The target is a putative pyridoxamine 5'-phosphate oxidase domain-containing protein from Campylobacterales, possibly just one domain of it. The binder is a 70-residue miniprotein.

Target sequence: MDQKILNFIAKNHLLTFSVRDEDEGVYIANCYYALDEKDYCLLIKSALDSKHIKLATQNPHIGISITKDSKKLILIKGVQIKALFKQATNEQKSLYYSQFPFAKLASGEIFALELLWIKYTDNGLLLSEKLIYQKEK

Starting binder: SDEDVPEYSEEELRKMSKEELIELFRKHYRKYMGKDAGKYDEELKGFTHEEMFIVVKQIQEFGEPFFYYY

Computed backbone of the complex, before any changes:
């Protein structure tokens, strides 16, 4: 994965999670995340009974957006992600709590969002830049 | 409370004891949440110095200690 993509994801803390909502189109939730650079996953904590977790358990192919917004278009950066919703390993749970120790005191479970495809857009001063990551099948 | 709680640099926070970090966290928590952090007292005592350093750094940066759902 290109270091520019990893740096952007590592510098941010909030993702938008999108998932199939059967006959009702798409359901969206916002989640804080930790980056797992070893296995290329985003780690989230959510309640098992939340709608986005229930829907992702039924259909694990999800969309993710992470955006650094600005009124100045040349400062806008973001990623569009195709991910696979998975149970977190014990190592991933430990990684999440090492980054967010206070989260240990809240209810919920850790889940992993395996990064399958990423489009990174950077509208820098001189040149708009787009980078693609694709996990090998 | 409307009290200003001092914010410290990362270097300054690393020099604090765990007990000083816990007290600083309680001040920030009261400021941002409008209530006492007392229900977490036993759990916070069980945190390591590194964990308390991270928690205080985060509440200074984000103004609230909850990071799993927005």
């Amino acid at each position: 994965m290109d270091q520019k993509i990893l740096n952007f994801i590592a510098k941010n803390h909030l993702l938008t999670f999108s998932v199939r909502d059967e006959d009702e189109g798409v359901y969206i939730a916002n989640c804080y995340y930790a980056l797992d650079e070893k296995d290329y996953c985003l780690l989230i904590k959510s309640a098992l009974d939340s709608k986005h977790i229930k829907l992702a358990t039924q259909n694990p192919h999800i969309g993710i957006s992470i955006t650094k917004d600005s009124k100045k278009l040349i400062l806008i950066k973001g990623v569009q992600i195709k991910a696979l919703f998975k149970q977190a390993t014990n190592e991933q749970k430990s990684l999440y709590y090492s980054q967010f120790p206070f989260a240990k005191l809240a209810s919920g479970e850790i889940f992993a969002l395996e990064l399958l495809w990423i489009k990174y857009t950077d509208n820098g001063l001189l040149l708009s830049e787009k980078l693609i990551y694709q996990k090998e099948k | 409370s409307d009290e200003d709680v001092p914010e410290y640099s990362e270097e300054e926070l690393r020099k604090m004891s765990k007990e000083e970090l816990i007290e600083l966290f309680r001040k920030h928590y009261r400021k941002y949440m409008g209530k006492d952090a007392g229900k977490y007292d036993e759990e916070l005592k069980g945190f390591t110095h590194e964990e308390m350093f991270i928690v205080v750094k985060q509440i200074q940066e984000f103004g609230e200690p909850f990071f799993y759902y927005y």

The site combines a largely nonpolar stretch of the target, running from Gln99 through Pro101 and Phe102 to Leu105, with strand residues Leu14, Asn30 and Tyr32 and the loop residue His13. The starting binder meets it with helices 2 to 4, a connecting loop and an aromatic C-terminal tail.

All structures and outcomes here come from prediction, so real binding may differ. Mutations are always in the binder, and the partners they contact are in the target. Each mutant is compared with the parent sequence, the best design up to that point.

## Mutant 1

With Phe62 to Ser, Phe66 to Ile and Tyr70 to Met, predicted binding is weaker. Ser62, in helix 4, loses the ring's contact with target His13, while Ile66 in the tail keeps Phe102. Met70 leaves Leu14, Asn30 and Tyr32 for Phe102 and Leu105. The binder shifts, and its Phe25, Tyr40 and Phe47 come off Phe102, a loss of aromatic packing that the new contacts apparently cannot offset.

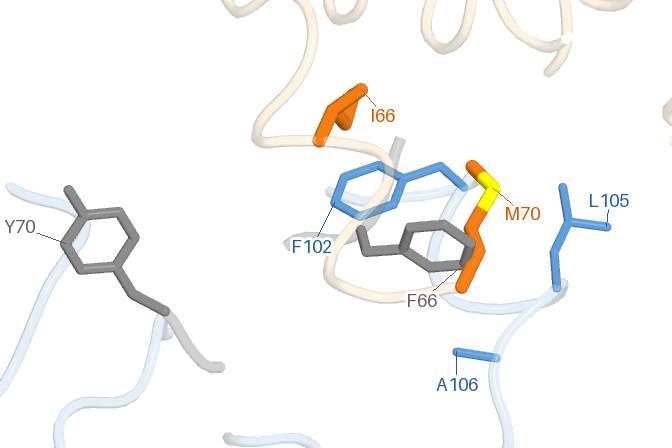
Tyr70 to Met and Phe66 to Ile near target Phe102, Leu105 and Ala106, with the old binder laid onto the new pose (old side chains gray, new orange, target blue). In every panel, a dashed line is a polar contact in that particular model; some don't hold up in repeat predictions, and the text doesn't count them.

## Mutant 2

Gln58 to Ala with Phe62 to Tyr comes out far behind in the prediction. Both sit in helix 4, where Gln58 hydrogen-bonds to the backbone of target Gln99 and Phe62 lies against His13. Alanine cannot make that bond, which may matter, but the mutant has no reliable placement to inspect.

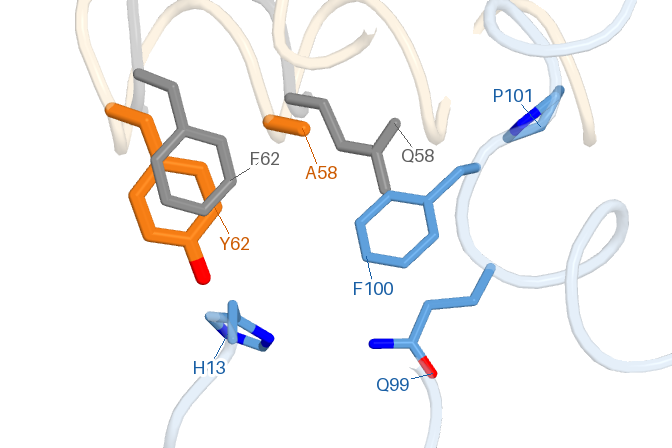
Phe62 to Tyr and Gln58 to Ala beside target His13, Gln99, Phe100 and Pro101.

## Mutant 3

After Glu43 to Trp and Pro65 to Phe, the modelled interface deteriorates. Trp43 in helix 3 still meets target Leu105, but Phe65 loses the proline's contact with Phe102. The binder moves, taking its Phe67 off Tyr32 and Phe100. Proline's rigid backbone may help position the tail.

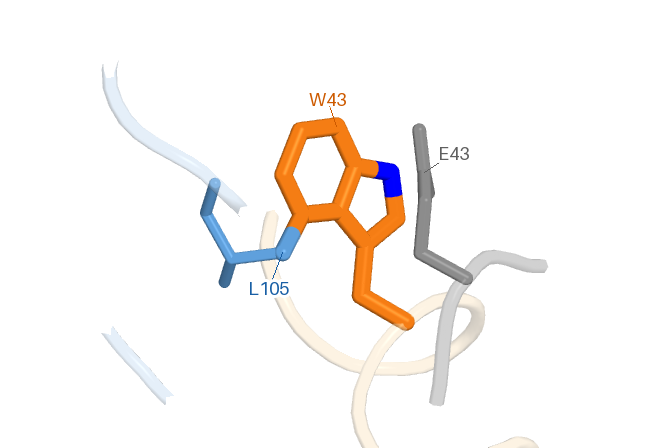
Glu43 to Trp next to target Leu105.

## Mutant 4

Tyr68 to Lys and Tyr70 to Phe make predicted binding stronger. Lys68 gives up the tyrosine's contact with target Ala106 and finds no lasting partner. Phe70 keeps Tyr32 and exchanges Leu14 and Asn30 for Phe100, while the binder shifts and its Tyr69 reaches Tyr32. A ring without a hydroxyl may suit these aromatic neighbours, though either mutation could be responsible. Both enter the parent sequence.

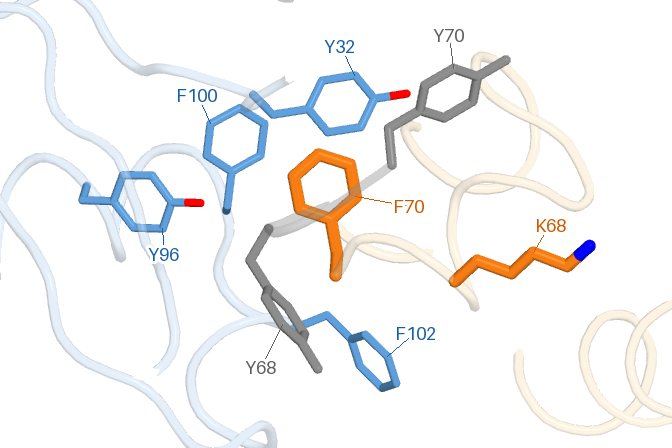
Tyr70 to Phe and Tyr68 to Lys near target Tyr32, Tyr96, Phe100 and Phe102, with the old binder laid onto the new pose.

## Mutant 5

The pair Phe62 to Tyr and Phe66 to Trp comes out behind in the prediction. The larger rings keep their respective partners, target His13 and Phe102, and binder Tyr69 gains Leu14. These contacts do not explain the decline.

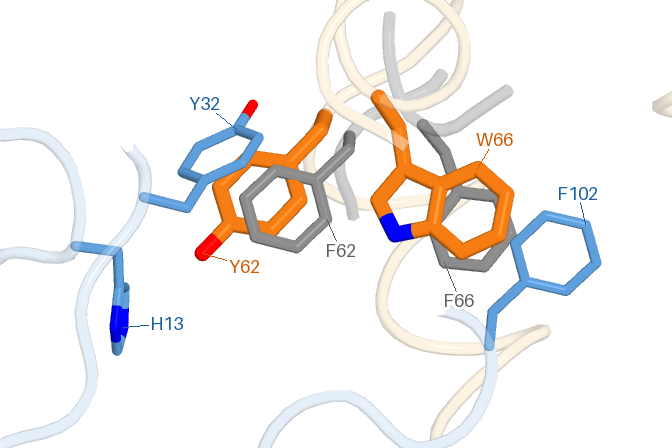
Phe62 to Tyr and Phe66 to Trp with target His13, Tyr32 and Phe102.

## Mutant 6

Predicted binding is much weaker with Phe62 to Thr and Phe66 to Tyr. The parent's rings rest on target His13 and Phe102, whereas the mutant cannot be placed with confidence. Short, branched threonine would offer His13 less surface and is less comfortable in a helix.

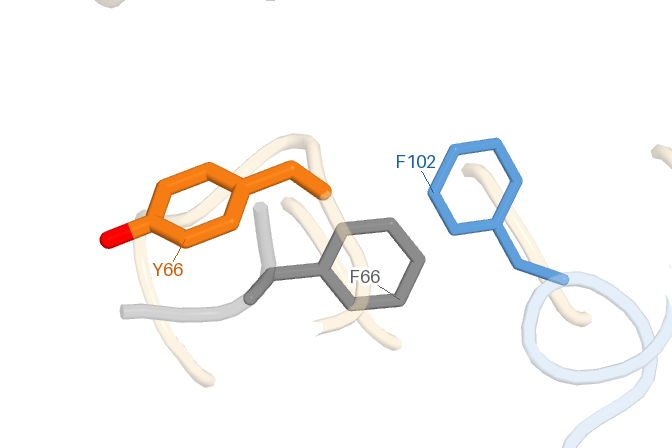
Phe66 to Tyr near target Phe102, with the mutant laid onto the parent's pose.

## Mutant 7

Phe47 to Trp, together with Phe66 to Tyr, gives a poorer modelled interface. From the loop before helix 4, Phe47 spans target Pro101, Phe102, Lys104 and Leu105. Tryptophan keeps all but Phe102, perhaps because its larger ring sits differently. Tyr66 stays on Phe102 and this mutant can be placed, which suggests that Thr62 contributed to the previous collapse.

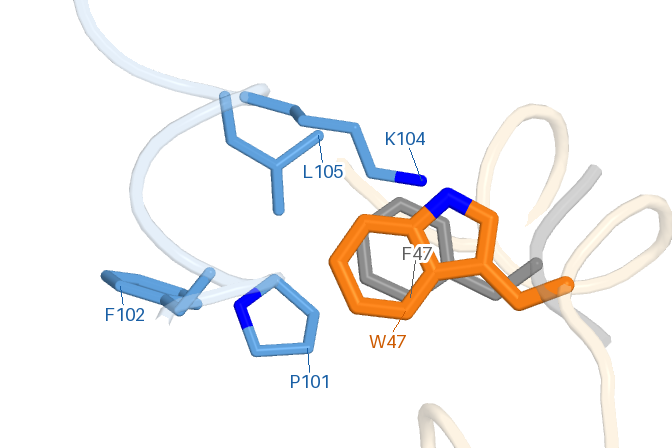
Phe47 to Trp against target Pro101, Phe102, Lys104 and Leu105.

## Mutant 8

With Phe47 to Val and Glu51 to Met, the modelled interface deteriorates sharply. No dependable pose emerges. Valine is probably too small to cover the patch under Phe47. In helix 4, Glu51 lies on target Pro101 and forms a salt bridge with Lys104, which uncharged methionine cannot do.

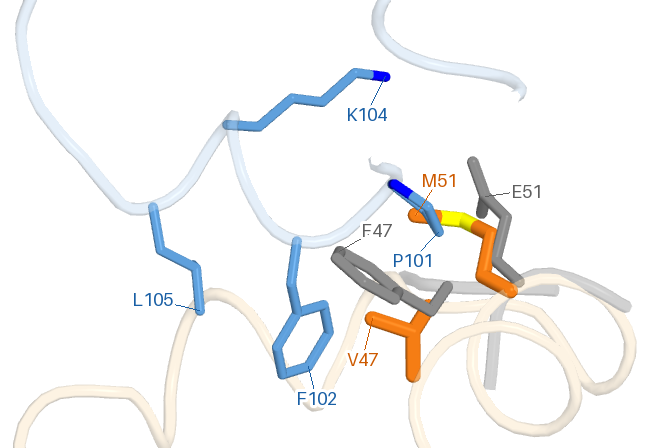
Phe47 to Val and Glu51 to Met beside target Pro101, Phe102, Lys104 and Leu105.

## Mutant 9

Leu44 to Ala, Ile54 to Tyr and Phe66 to Lys leave the design far behind in the prediction. In the parent sequence, Leu44 in helix 3 only grazes target Leu105, Ile54 in helix 4 rests on Pro101, and Phe66 meets Phe102. The mutant's position is uncertain. Crowding at Pro101, a charge beside Phe102 or looser packing within the binder could each contribute.

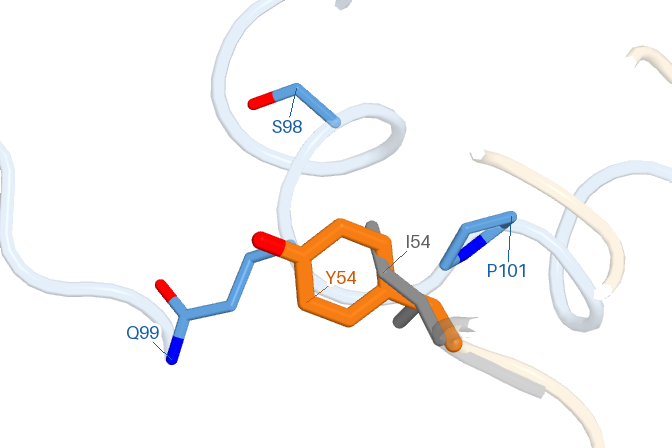
Ile54 to Tyr near target Ser98, Gln99 and Pro101, with the mutant laid onto the parent's pose.

## Mutant 10

Glu51 to Asn plus Phe62 to Leu makes predicted binding far weaker. Asn51 still touches target Pro101, but the shorter, neutral side chain loses the salt bridge to Lys104, and binder Phe47 also leaves that lysine. Leu62 moves from His13 to Tyr32. As in mutant 8, the charge pair seems valuable, although it is never removed alone.

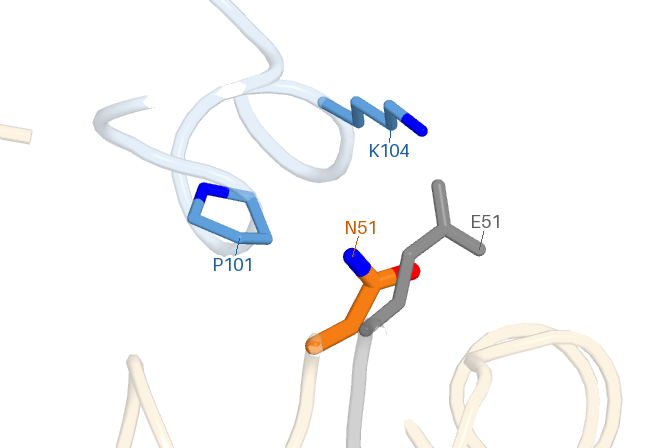
Glu51 to Asn with target Pro101 and Lys104.

## Mutant 11

With Glu23 to Asp, Glu43 to Asp and Phe66 to His, the modelled interface improves. Position 23, in helix 2, stays clear of the target, and Asp43 keeps Leu105. His66 has no steady partner here, where phenylalanine met Phe102. The binder resettles, bringing its Val55 onto Pro101, Pro65 onto Phe102 and Tyr69 from Tyr32 to Cys31. The gain may come from this rearrangement, and all three mutations join the parent sequence.

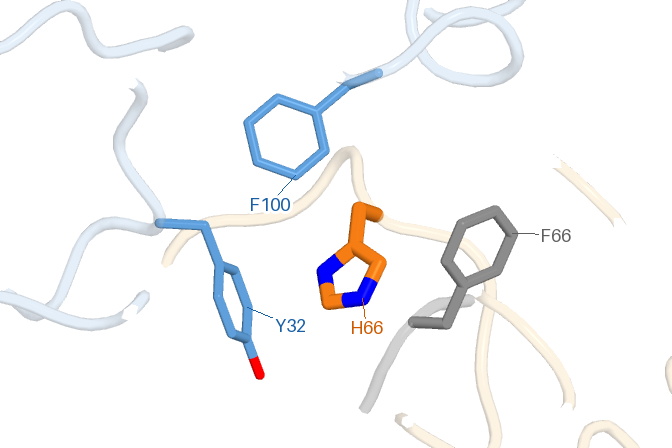
Phe66 to His near target Tyr32 and Phe100, with the old binder laid onto the new pose.

## Mutant 12

Predicted binding falls steeply with Leu44 to Asp, Gln58 to Phe and Tyr69 to Asn. In the parent sequence, Leu44 now touches target Phe102, Gln58 bonds to the Gln99 backbone, and Tyr69 nestles among Cys31, Ser46, Ala47, Ser50 and His52. The mutant has no trustworthy pose. It puts a charge at a nonpolar contact, removes a hydrogen-bonding group and shrinks the tail's ring, any of which could be costly.

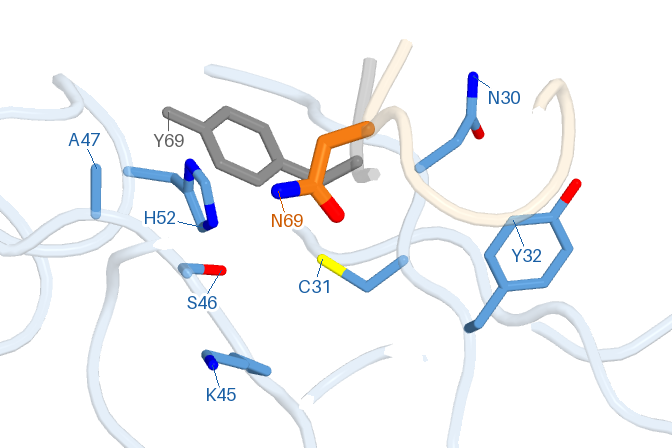
Tyr69 to Asn among target Asn30, Cys31, Tyr32, Ser46, Ala47 and His52.

## Mutant 13

Ile54 to Gln with Tyr69 to Ser comes out behind in the prediction. Gln54 remains on target Pro101, though it is a more polar partner for that ring. Ser69 retains only Cys31, losing Ser46, Ala47, Ser50 and His52. Serine appears too short to fill the tyrosine's space.

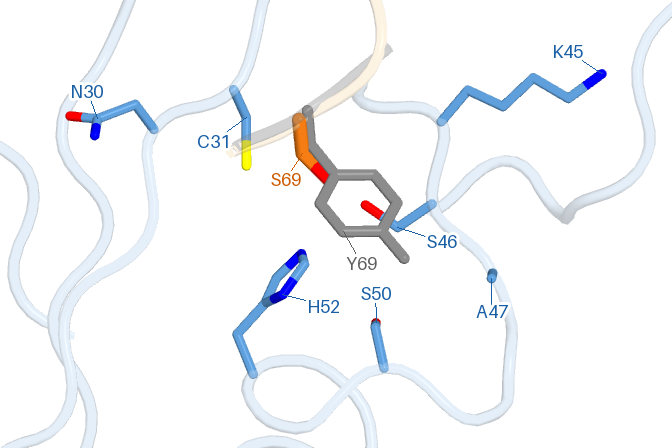
Tyr69 to Ser with target Cys31, Ser46, Ala47, Ser50 and His52.

## Mutant 14

The modelled interface deteriorates greatly after Gly46 to Asp and Phe62 to Asn. Binder position 46, at the end of helix 3, has no steady contact before or after, while Asn62 loses target His13. The pose shifts, and binder Tyr40, Phe47 and Pro65 all leave Phe102. Losing the ring may loosen the binder, or replacing glycine may strain the turn that carries Phe47.

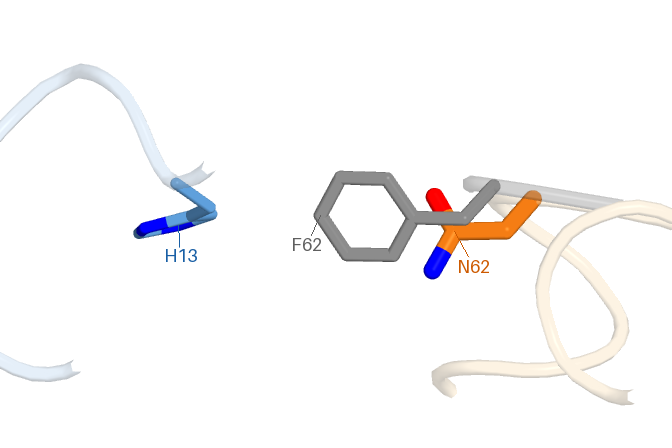
Phe62 to Asn beside target His13.

## Mutant 15

Val55 to Ile, Lys68 to Glu and Tyr69 to Leu give weaker predicted binding. Ile55 in helix 4 keeps target Pro101 and Phe102. Lys68 only brushes Tyr32, whereas Glu68 touches Ser46 and hydrogen-bonds to the Ala47 backbone. Leu69, however, leaves the tyrosine's niche for Leu14 and Tyr32, and binder Phe70 loses its backbone hydrogen bonds with target Asn30. The new bond seems not to compensate for the displaced tail.

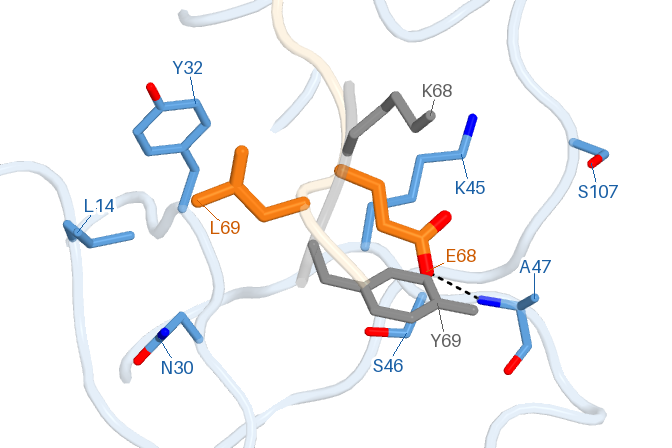
Tyr69 to Leu and Lys68 to Glu near target Leu14, Asn30, Tyr32, Ser46 and Ala47.

## Mutant 16

With Asp43 to Gln and Tyr69 to Met, the design comes out behind in the prediction. Gln43 keeps target Leu105, but Met69 abandons the niche by Cys31 for Tyr32 and Phe100. As the binder shifts, its Phe70 leaves Leu14 for Tyr96, Phe100 and Phe102, and its Phe47 and Pro65 lose Phe102. As with leucine, a nonpolar chain seems unable to hold the tail where tyrosine does.

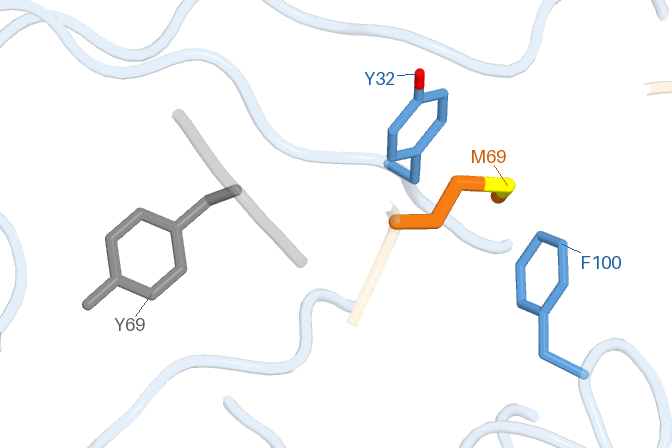
Tyr69 to Met near target Tyr32 and Phe100, with the old binder laid onto the new pose.

## Mutant 17

His28 to Phe and Arg30 to Leu strengthen predicted binding. Neither of these helix 2 positions touches the target steadily, before or after, so contacts do not explain the gain. The nonpolar side chains might stabilize the binder's own fold. Both are kept.

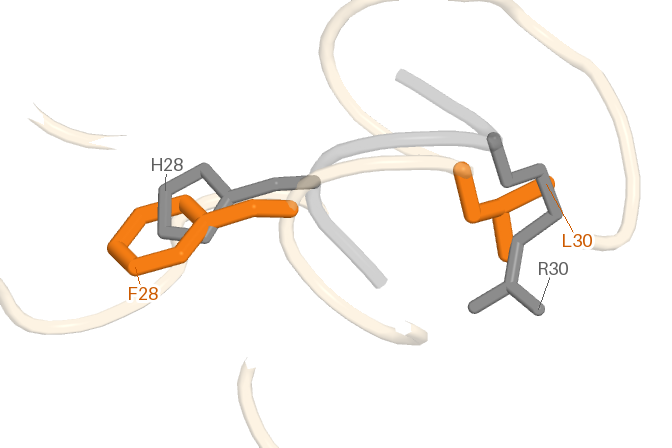
His28 to Phe and Arg30 to Leu, with no target residue close enough to be drawn.

## The final design and what the target favors

Mutant 17 is the best design overall, with a confidently modelled interface and much stronger predicted binding than the start. It carries Glu23 to Asp, His28 to Phe, Arg30 to Leu, Glu43 to Asp, Phe66 to His, Tyr68 to Lys and Tyr70 to Phe.

Final binder: SDEDVPEYSEEELRKMSKEELIDLFRKFYLKYMGKDAGKYDEDLKGFTHEEMFIVVKQIQEFGEPHFKYF

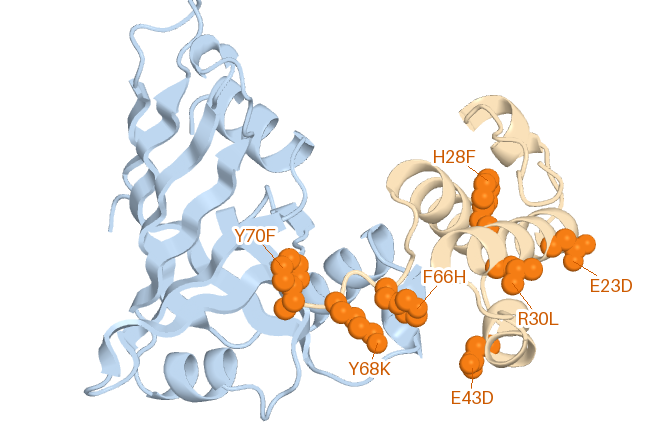
The final complex, with the target pale blue, the binder pale orange and side chains that differ from the start as orange spheres.

Because every mutant combines mutations, preferences at single positions are inferences. The predictions favor a mostly nonpolar cover over target Pro101, Phe102 and Leu105, supplied by binder Phe25, Tyr40, Leu44, Phe47, Ile54, Val55 and Pro65. Around it they favor an acid at binder position 51 for target Lys104, glutamine at 58 for the Gln99 backbone, and phenylalanine at 62 for His13. Asp43 and His66 are accommodated, the latter touching Phe102 in the final model.

In the tail, the predictions favor aromatic rings: Phe67 on target Tyr32 and Phe100, Tyr69 between Cys31 and His52, and Phe70 on Leu14 and Tyr32, with its backbone bonded to Asn30. They disfavor replacing the rings at binder positions 47, 62 and 69, neutralizing Glu51, and changes that draw the binder's helices and connecting loop away from target Phe102.